# Mutations in a minibinder designed against a plant UDP-glycosyltransferase

An isoleucine on a β-strand of the target, a UDP-glycosyltransferase from Pentapetalae, lies beneath two hydrophobic side chains of the starting 63-residue minibinder. All structures and effects here are computed rather than measured, with each effect resting on an interface score from a structure prediction model.

Target sequence: MANLPKQPHILIIPFPAQGHMLPLLDLTHHLATHGLTITILVTPKNLPIINPILSSSPNIHSFVLPFPHHPALPAGVENVKDIGNHGNISIVKSLANLQTPIIEWFNSHSNPPVAIIYDFFLGWTQHLSNKLGIHRICFFSSGAFLISVLGYAMRNISSVRSNKTMTVFHDLPDSPSFAWEHLPSLVRAYKESDPDWEFIVDGHIANESSELGLGCEHF

Starting binder sequence: MKLTPRIADGVVIIDNDSDEDVRVLDGDGNEIARFGPDVDPVDVFVAIIFAYGDGYIVRVVRE

The starting binder engages the target through helix 1. Its Phe45 and Ile49 both rest on that isoleucine, target Ile137, and Ile49 also reaches target Ile10 and Leu36. Binder Pro41, Val42 and Val46 meet target His218, His30 and His34, respectively. Binder Phe50 covers target Pro8 and Leu36, while binder Tyr52 lies against target Val114, Ala115 and His135.

All mutations are in the binder. Each mutant is compared with the parent, the best design up to that point.

## p.Phe45Tyr + p.Phe50Arg

The helix 1 pair p.Phe45Tyr + p.Phe50Arg is predicted to improve binding, and this mutant becomes the parent. Tyr45 keeps the contact with target Ile137 and adds Leu27. Arg50 trades packing against target Pro8 and Leu36 for a hydrogen bond to the His34 backbone, suggesting that this loop accepts a polar partner. The binder also moves, bringing its Asp43 into a hydrogen bond with target His34 and its Tyr52 against target Ile137. Neither mutation can be credited separately.

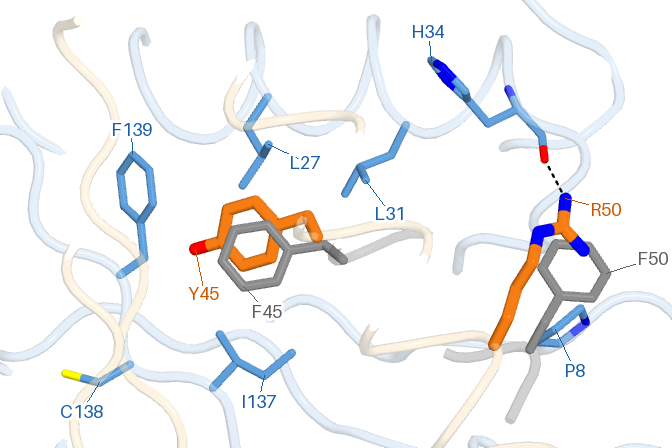
The p.Phe45Tyr + p.Phe50Arg sites near target Pro8, Leu27, His34 and Ile137, with old side chains in gray, new ones in orange and target residues in blue. Only one of the repeated predictions is pictured each time, with dashes for its possible hydrogen bonds; only those that persist from model to model count as bonds in the text.

## p.Ile7Asp

With p.Ile7Asp in strand 1, predicted affinity is essentially unchanged, and the parent is kept. Although the binder repositions, neither side chain makes a persistent target contact, which probably explains why a charge is tolerated in this background.

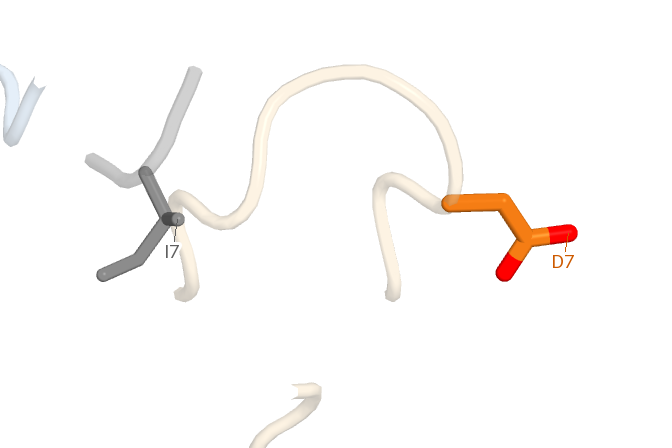
The p.Ile7Asp site, with the old binder superimposed on the new pose and no target residue near enough to draw.

## p.Pro5Ile

The strand 1 mutation p.Pro5Ile is computed to be favorable and is carried forward. Pro5 has no lasting target contact, and Ile5 only grazes target Ile137. However, the binder settles differently, placing its Thr4 against target Phe140 and its Arg6 near the like charge of target Arg136. Proline lacks an amide hydrogen and restricts the backbone, so its removal may help strand 1 pair with the target strand.

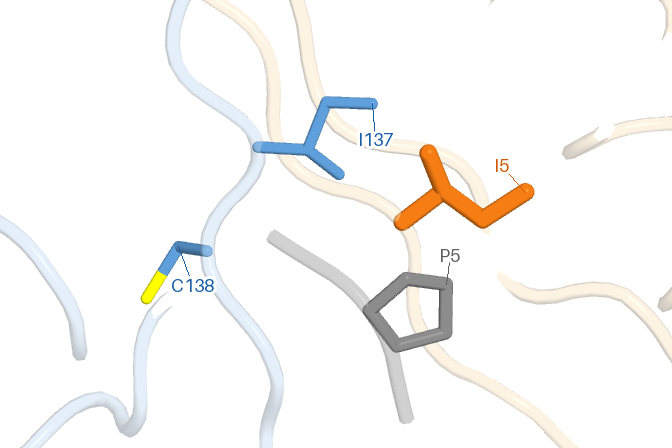
The p.Pro5Ile site beside target Ile137 and Cys138.

## p.Ile49Asp

Predicted affinity is far lower with p.Ile49Asp in helix 1, which is not retained. In the parent, Ile49 sits among target Ile10, Leu31 and Leu36, whereas the mutant cannot be placed reliably on the target. Burying a carboxylate among these aliphatic side chains would probably strip it of water without supplying a polar partner.

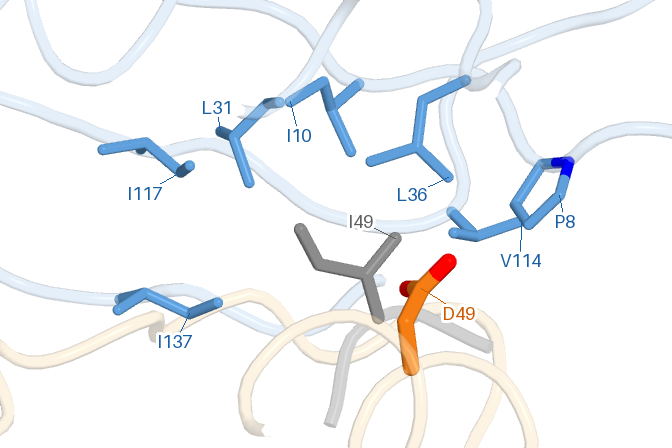
The p.Ile49Asp mutant overlaid on the parent's pose, near target Ile10, Leu31, Leu36 and Ile137.

## p.Arg6Val + p.Val46Arg

The combination p.Arg6Val + p.Val46Arg is markedly inferior by the score, so the parent stands. The parent's Arg6, in strand 1, forms a backbone hydrogen bond with target Cys138, lies against Cys138, Phe140 and Glu208, and makes salt bridges to Glu208 and Glu211. Its Val46, in helix 1, touches target His34. The mutant has no dependable binding geometry. Lost salt bridges, a bulky charge beside target His34, or both could be responsible.

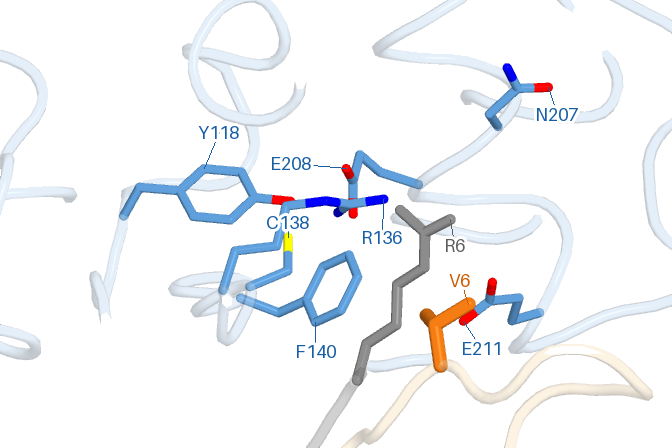
The p.Arg6Val site overlaid on the parent's pose, with target Cys138, Phe140, Glu208 and Glu211.

## p.Gly10Tyr + p.Gly53Trp

Together, p.Gly10Tyr + p.Gly53Trp are predicted to impair binding severely and are dropped. Gly10 in strand 2 has no regular target partner, and Gly53 in helix 1 just brushes target Val114. The mutant's position on the target is uncertain. Large rings could crowd the interface or disturb the binder's fold, but the contacts do not establish either cause.

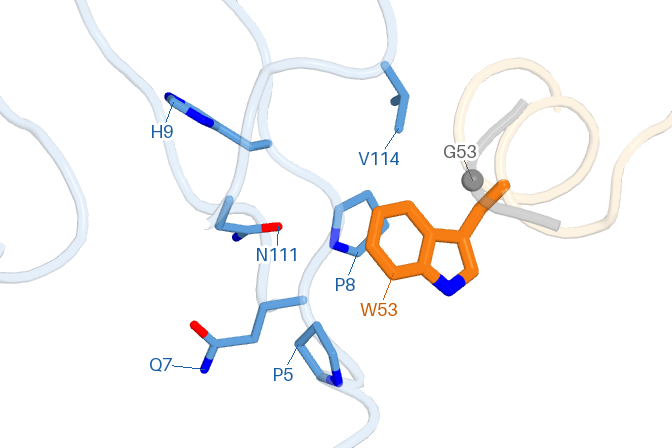
The p.Gly53Trp site near target Pro8, His9, Asn111 and Val114.

## p.Thr4Ile + p.Tyr52Thr

The modelled interface deteriorates sharply with p.Thr4Ile + p.Tyr52Thr, leaving the parent in place. In strand 1, Ile4 retains target Phe140 and adds Ala144 and Leu212. In helix 1, Thr52 keeps target His135 and gains Val114 but loses Ala115 and Ile137. Binder Arg6 also separates from target Phe140, and binder Ile49 from target Leu31. Loss of the aromatic ring may outweigh the added packing, although the two mutations are not tested apart.

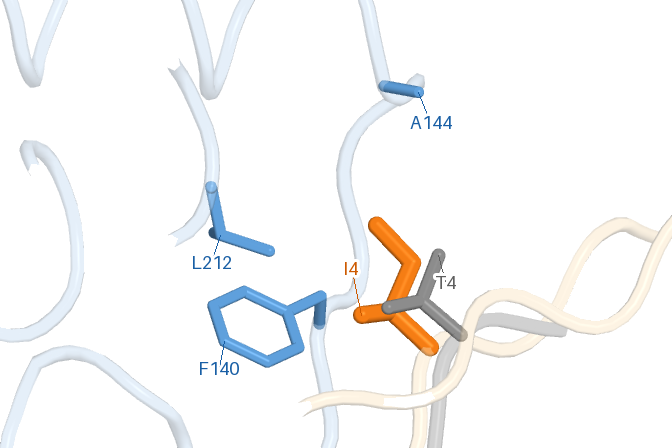
The p.Thr4Ile site with target Phe140, Ala144 and Leu212.

## p.Val42Ile + p.Tyr52Leu

The helix 1 pair p.Val42Ile + p.Tyr52Leu is computed to be unfavorable and is set aside. Ile42 adds target His34 to the existing His30 contact, while Leu52 holds target His135 and Ile137 but loses Ala115.

The binder shifts, so that its Thr4 leaves target Phe140 and its Arg6 leaves target Arg136 and the Cys138 backbone. These two binder residues instead form backbone hydrogen bonds with target Gly215 and Gly213, respectively, and binder Met1 meets target Cys216. This alternative pairing may be a poorer fit.

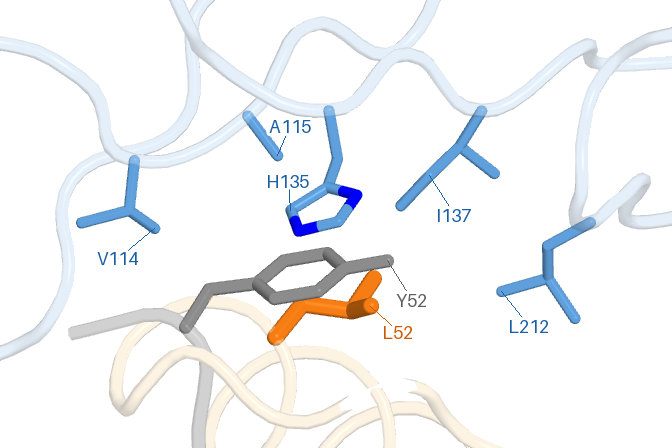
The p.Tyr52Leu site with target Val114, Ala115, His135 and Ile137.

## p.Val42Phe + p.Val46Arg

For p.Val42Phe + p.Val46Arg, predicted affinity is much lower, and both valines are retained. They lie one helical turn apart in the parent, against target His30 and His34, respectively. No reliable arrangement emerges for the mutant, possibly because two large side chains prevent helix 1 from approaching closely.

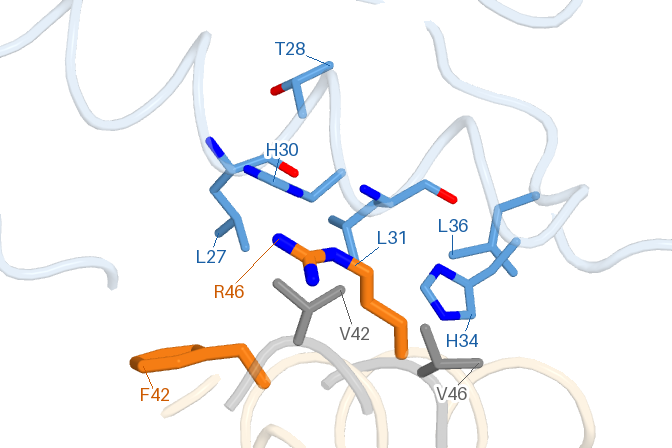
The p.Val42Phe + p.Val46Arg mutant superimposed on the parent's pose, facing target His30, Leu31 and His34.

## p.Val46Leu + p.Tyr52Phe

The helix 1 mutant p.Val46Leu + p.Tyr52Phe is far inferior by the score and is not kept. Leu46 extends the target His34 contact to Leu31 and Leu36, and Phe52 retains the tyrosine's partners. Elsewhere, binder Arg6 loses its packing and salt bridge with target Glu208, and binder Asp43 loses its hydrogen bond to target His34. These indirect losses may contribute, as contacts at the mutated positions do not explain the decline.

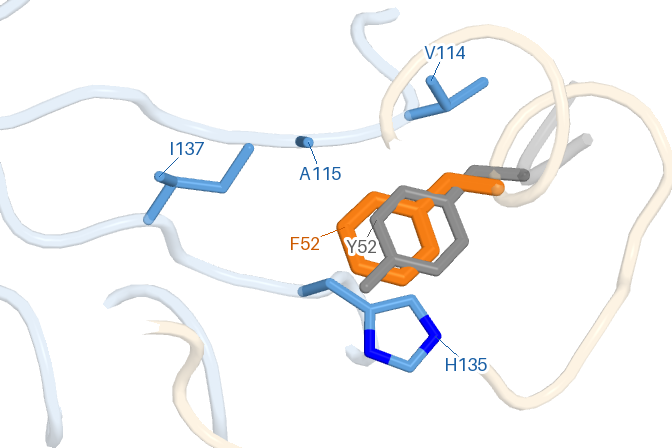
The p.Tyr52Phe site beside target Val114, Ala115, His135 and Ile137.

## p.Tyr45Leu + p.Ile57Glu

With p.Tyr45Leu + p.Ile57Glu, the modelled interface improves greatly, and the mutant becomes the parent. Leu45 in helix 1 keeps target Leu27 and Ile137 and exchanges Ile117 for Leu31. Loop position 57 has no stable target contact before or after.

Binder Leu3 now reaches target Leu27 and Phe139, and binder Thr4 gains a backbone hydrogen bond with target Phe140. Meanwhile, binder Ile49 and Tyr52 release target Leu31 and Ala115, respectively. The smaller leucine may let helix and strand seat together, although a contribution from Glu57 cannot be excluded.

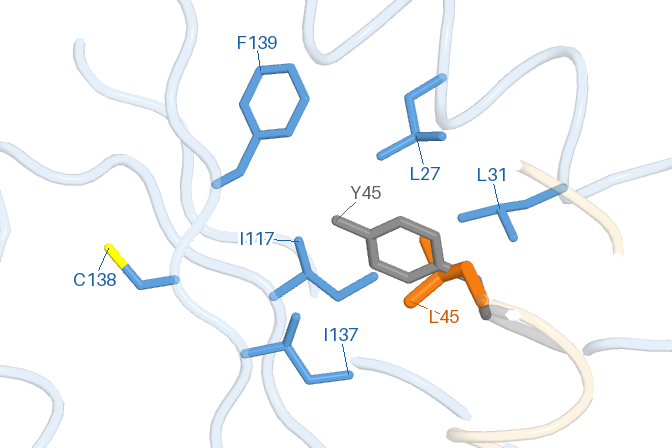
The p.Tyr45Leu site among target Leu27, Leu31, Ile117, Ile137 and Phe139.

## p.Val11Leu + p.Ala33Asp

The pair p.Val11Leu + p.Ala33Asp is predicted to impair binding and is not carried forward. In strand 2, position 11 moves from target Cys216 to Ala144 and Ile147, while position 33 in strand 4 remains without a consistent partner. As the binder shifts, its Thr4 exchanges packing and backbone bonding at target Phe140 for a backbone bond to Gly215, and its Arg6 meets target Gly213. Displacement of strand 1 plausibly accounts for the cost.

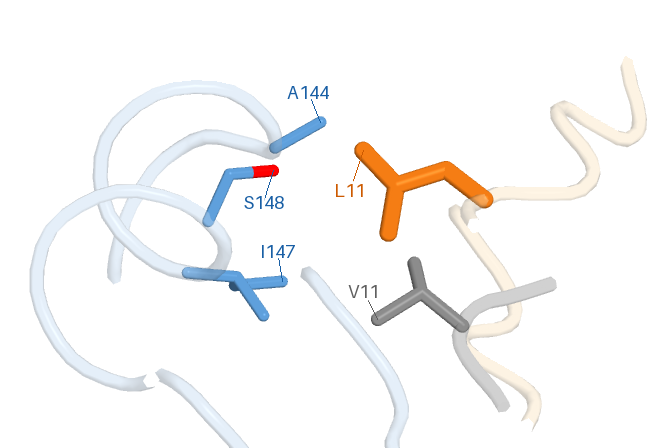
The p.Val11Leu site near target Ala144, Ile147 and Ser148, with the old binder overlaid on the new pose.

## p.Arg6Tyr + p.Asp43His

The mutant p.Arg6Tyr + p.Asp43His is computed to be strongly unfavorable, so the parent remains. In the repositioned binder, Tyr6 touches target Cys138 and His204 and hydrogen-bonds to the latter. It lacks the arginine's backbone bond to target Cys138 and its contact with Phe140. In helix 1, His43 rests against target His34, which Asp43 only skims. The new side-chain contacts apparently do not compensate for weakened strand pairing.

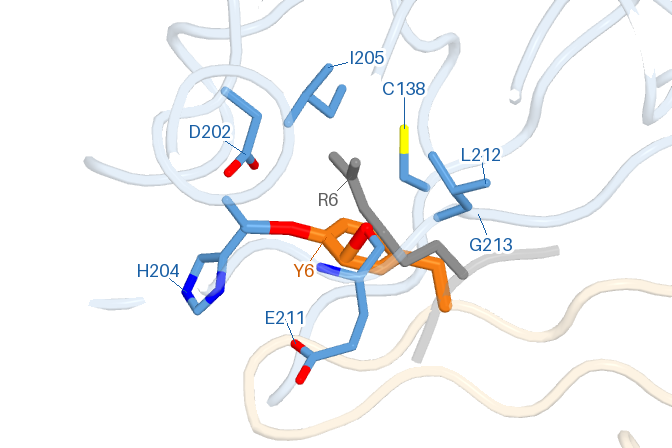
The p.Arg6Tyr site with target Cys138, His204 and Glu211.

## p.Arg50Val + p.Tyr52Ile

Predicted affinity is substantially lower for p.Arg50Val + p.Tyr52Ile, and neither helix 1 mutation is kept. Val50 loses the hydrogen bond to the target His34 backbone and scarcely reaches Pro8. Ile52 retains target His135 but not Ile137.

The binder also moves: its Leu3 and Thr4 leave target Phe139 and Phe140, its Met1 meets target Leu27 and Cys216, and its Lys2 forms a backbone bond with target Glu217. Both new side chains are β-branched, which may reduce helix stability as well as reach.

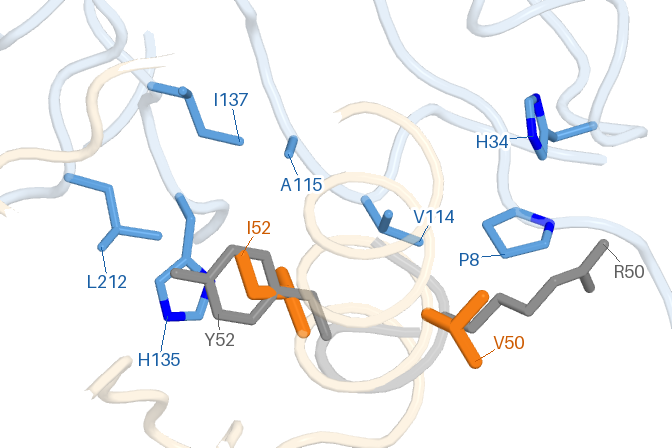
The p.Arg50Val + p.Tyr52Ile sites with target Pro8, His34, His135 and Ile137.

## p.Leu45Lys + p.Tyr52Leu

By the score, p.Leu45Lys + p.Tyr52Leu is greatly inferior, and the parent is unchanged. The parent's Leu45 lies among target Leu27, Leu31 and Ile137, with its Tyr52 against target His135 and Ile137. The mutant has no well-defined placement. A charge in the hydrophobic patch is a likely cause, though Leu52 also appears in an earlier unfavorable mutant.

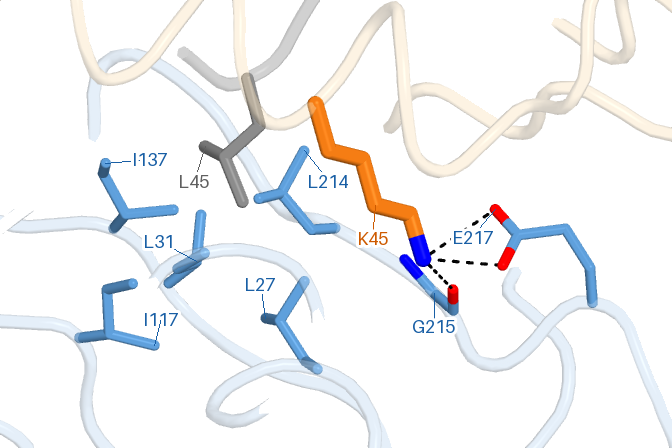
The p.Leu45Lys site near target Leu27, Leu31, Ile117 and Ile137.

## p.Arg50Val + p.Tyr52Arg

Under p.Arg50Val + p.Tyr52Arg, the modelled interface deteriorates severely, and the pair is discarded. Val50 again replaces the bond to the target His34 backbone with a glancing contact at Pro8. Arg52 keeps target His135 but loses Ile137, and binder Ile49 separates from target Leu36. Together, these losses suggest a looser hold at this end of helix 1.

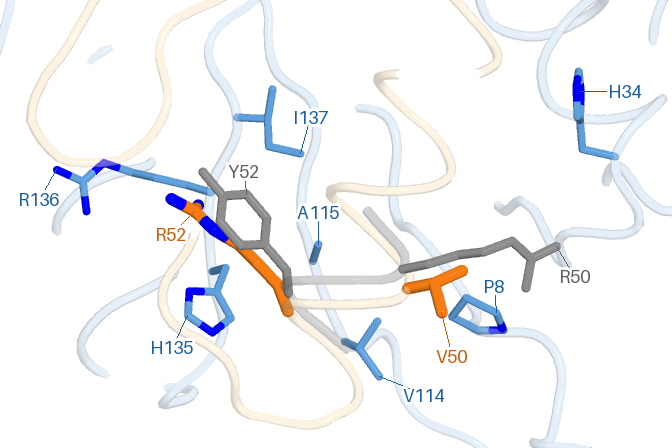
The p.Arg50Val + p.Tyr52Arg sites with target Pro8, His34, His135 and Ile137.

## p.Val11Leu + p.Val46Leu

The combination p.Val11Leu + p.Val46Leu is computed to be roughly neutral, and the parent is retained. Leu11 exchanges target Cys216 for Phe140 and Leu212, while Leu46 adds target Leu36 to His34. Binder Met1 gains target Leu27, and binder Thr4 gains target Ile147, without a net predicted benefit. Each leucine occurs earlier in an unfavorable pair, so their tolerance here casts suspicion on p.Ala33Asp and p.Tyr52Phe, although the differing backgrounds prevent a firm assignment.

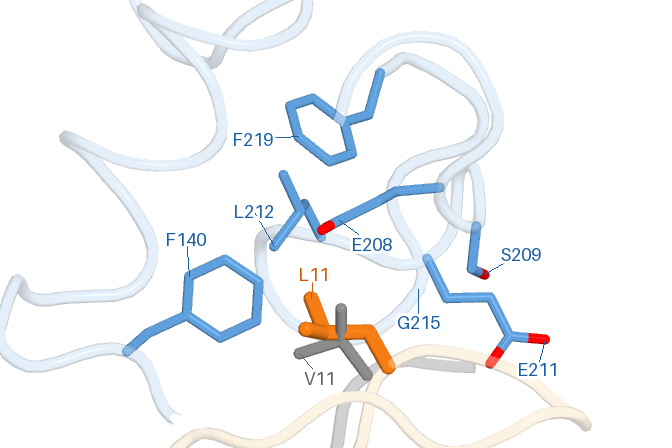
The p.Val11Leu site with target Phe140, Leu212 and Gly215.

## Final design and preferences of the site

The best design overall is p.Pro5Ile + p.Phe45Leu + p.Phe50Arg + p.Ile57Glu relative to the start. Its predicted affinity is far higher than that of the starting binder, and its interface is modelled with confidence.

Final binder sequence: MKLTIRIADGVVIIDNDSDEDVRVLDGDGNEIARFGPDVDPVDVLVAIIRAYGDGYEVRVVRE

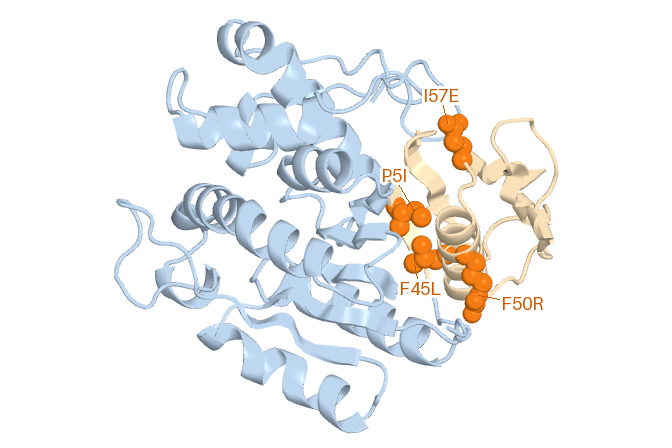
The whole final complex, with the target in pale blue, the binder in pale orange and side chains that differ from the start as orange spheres.

The predictions favor a binder that covers target Ile137 with both a helix and a strand. On the helix, they favor aliphatic side chains: Leu45 against target Leu27, Leu31 and Ile137, Ile49 against target Ile10 and Leu36, and compact residues at 42 and 46 against target His30 and His34. Beside these, they favor Arg50 as a hydrogen-bond donor to the target His34 backbone and Tyr52 over target His135 and Ile137. Every mutant lacking this tyrosine is computed to be unfavorable, although each carries a second mutation.

On strand 1, the predictions favor isoleucine over proline at position 5, with backbone bonds from binder Thr4 and Arg6 to target Phe140 and Cys138. Hydrophobic Leu3, Ile5 and Ile7 together cover target Leu27, Ile137 and Phe139.

The predictions disfavor aspartate at binder position 49 and, on the evidence of paired mutations, lysine at 45, much larger residues at 42 and 46, and aromatic rings in place of Gly10 and Gly53. They also favor keeping the strand paired with target Cys138 and Phe140 over adding side-chain contacts that displace it.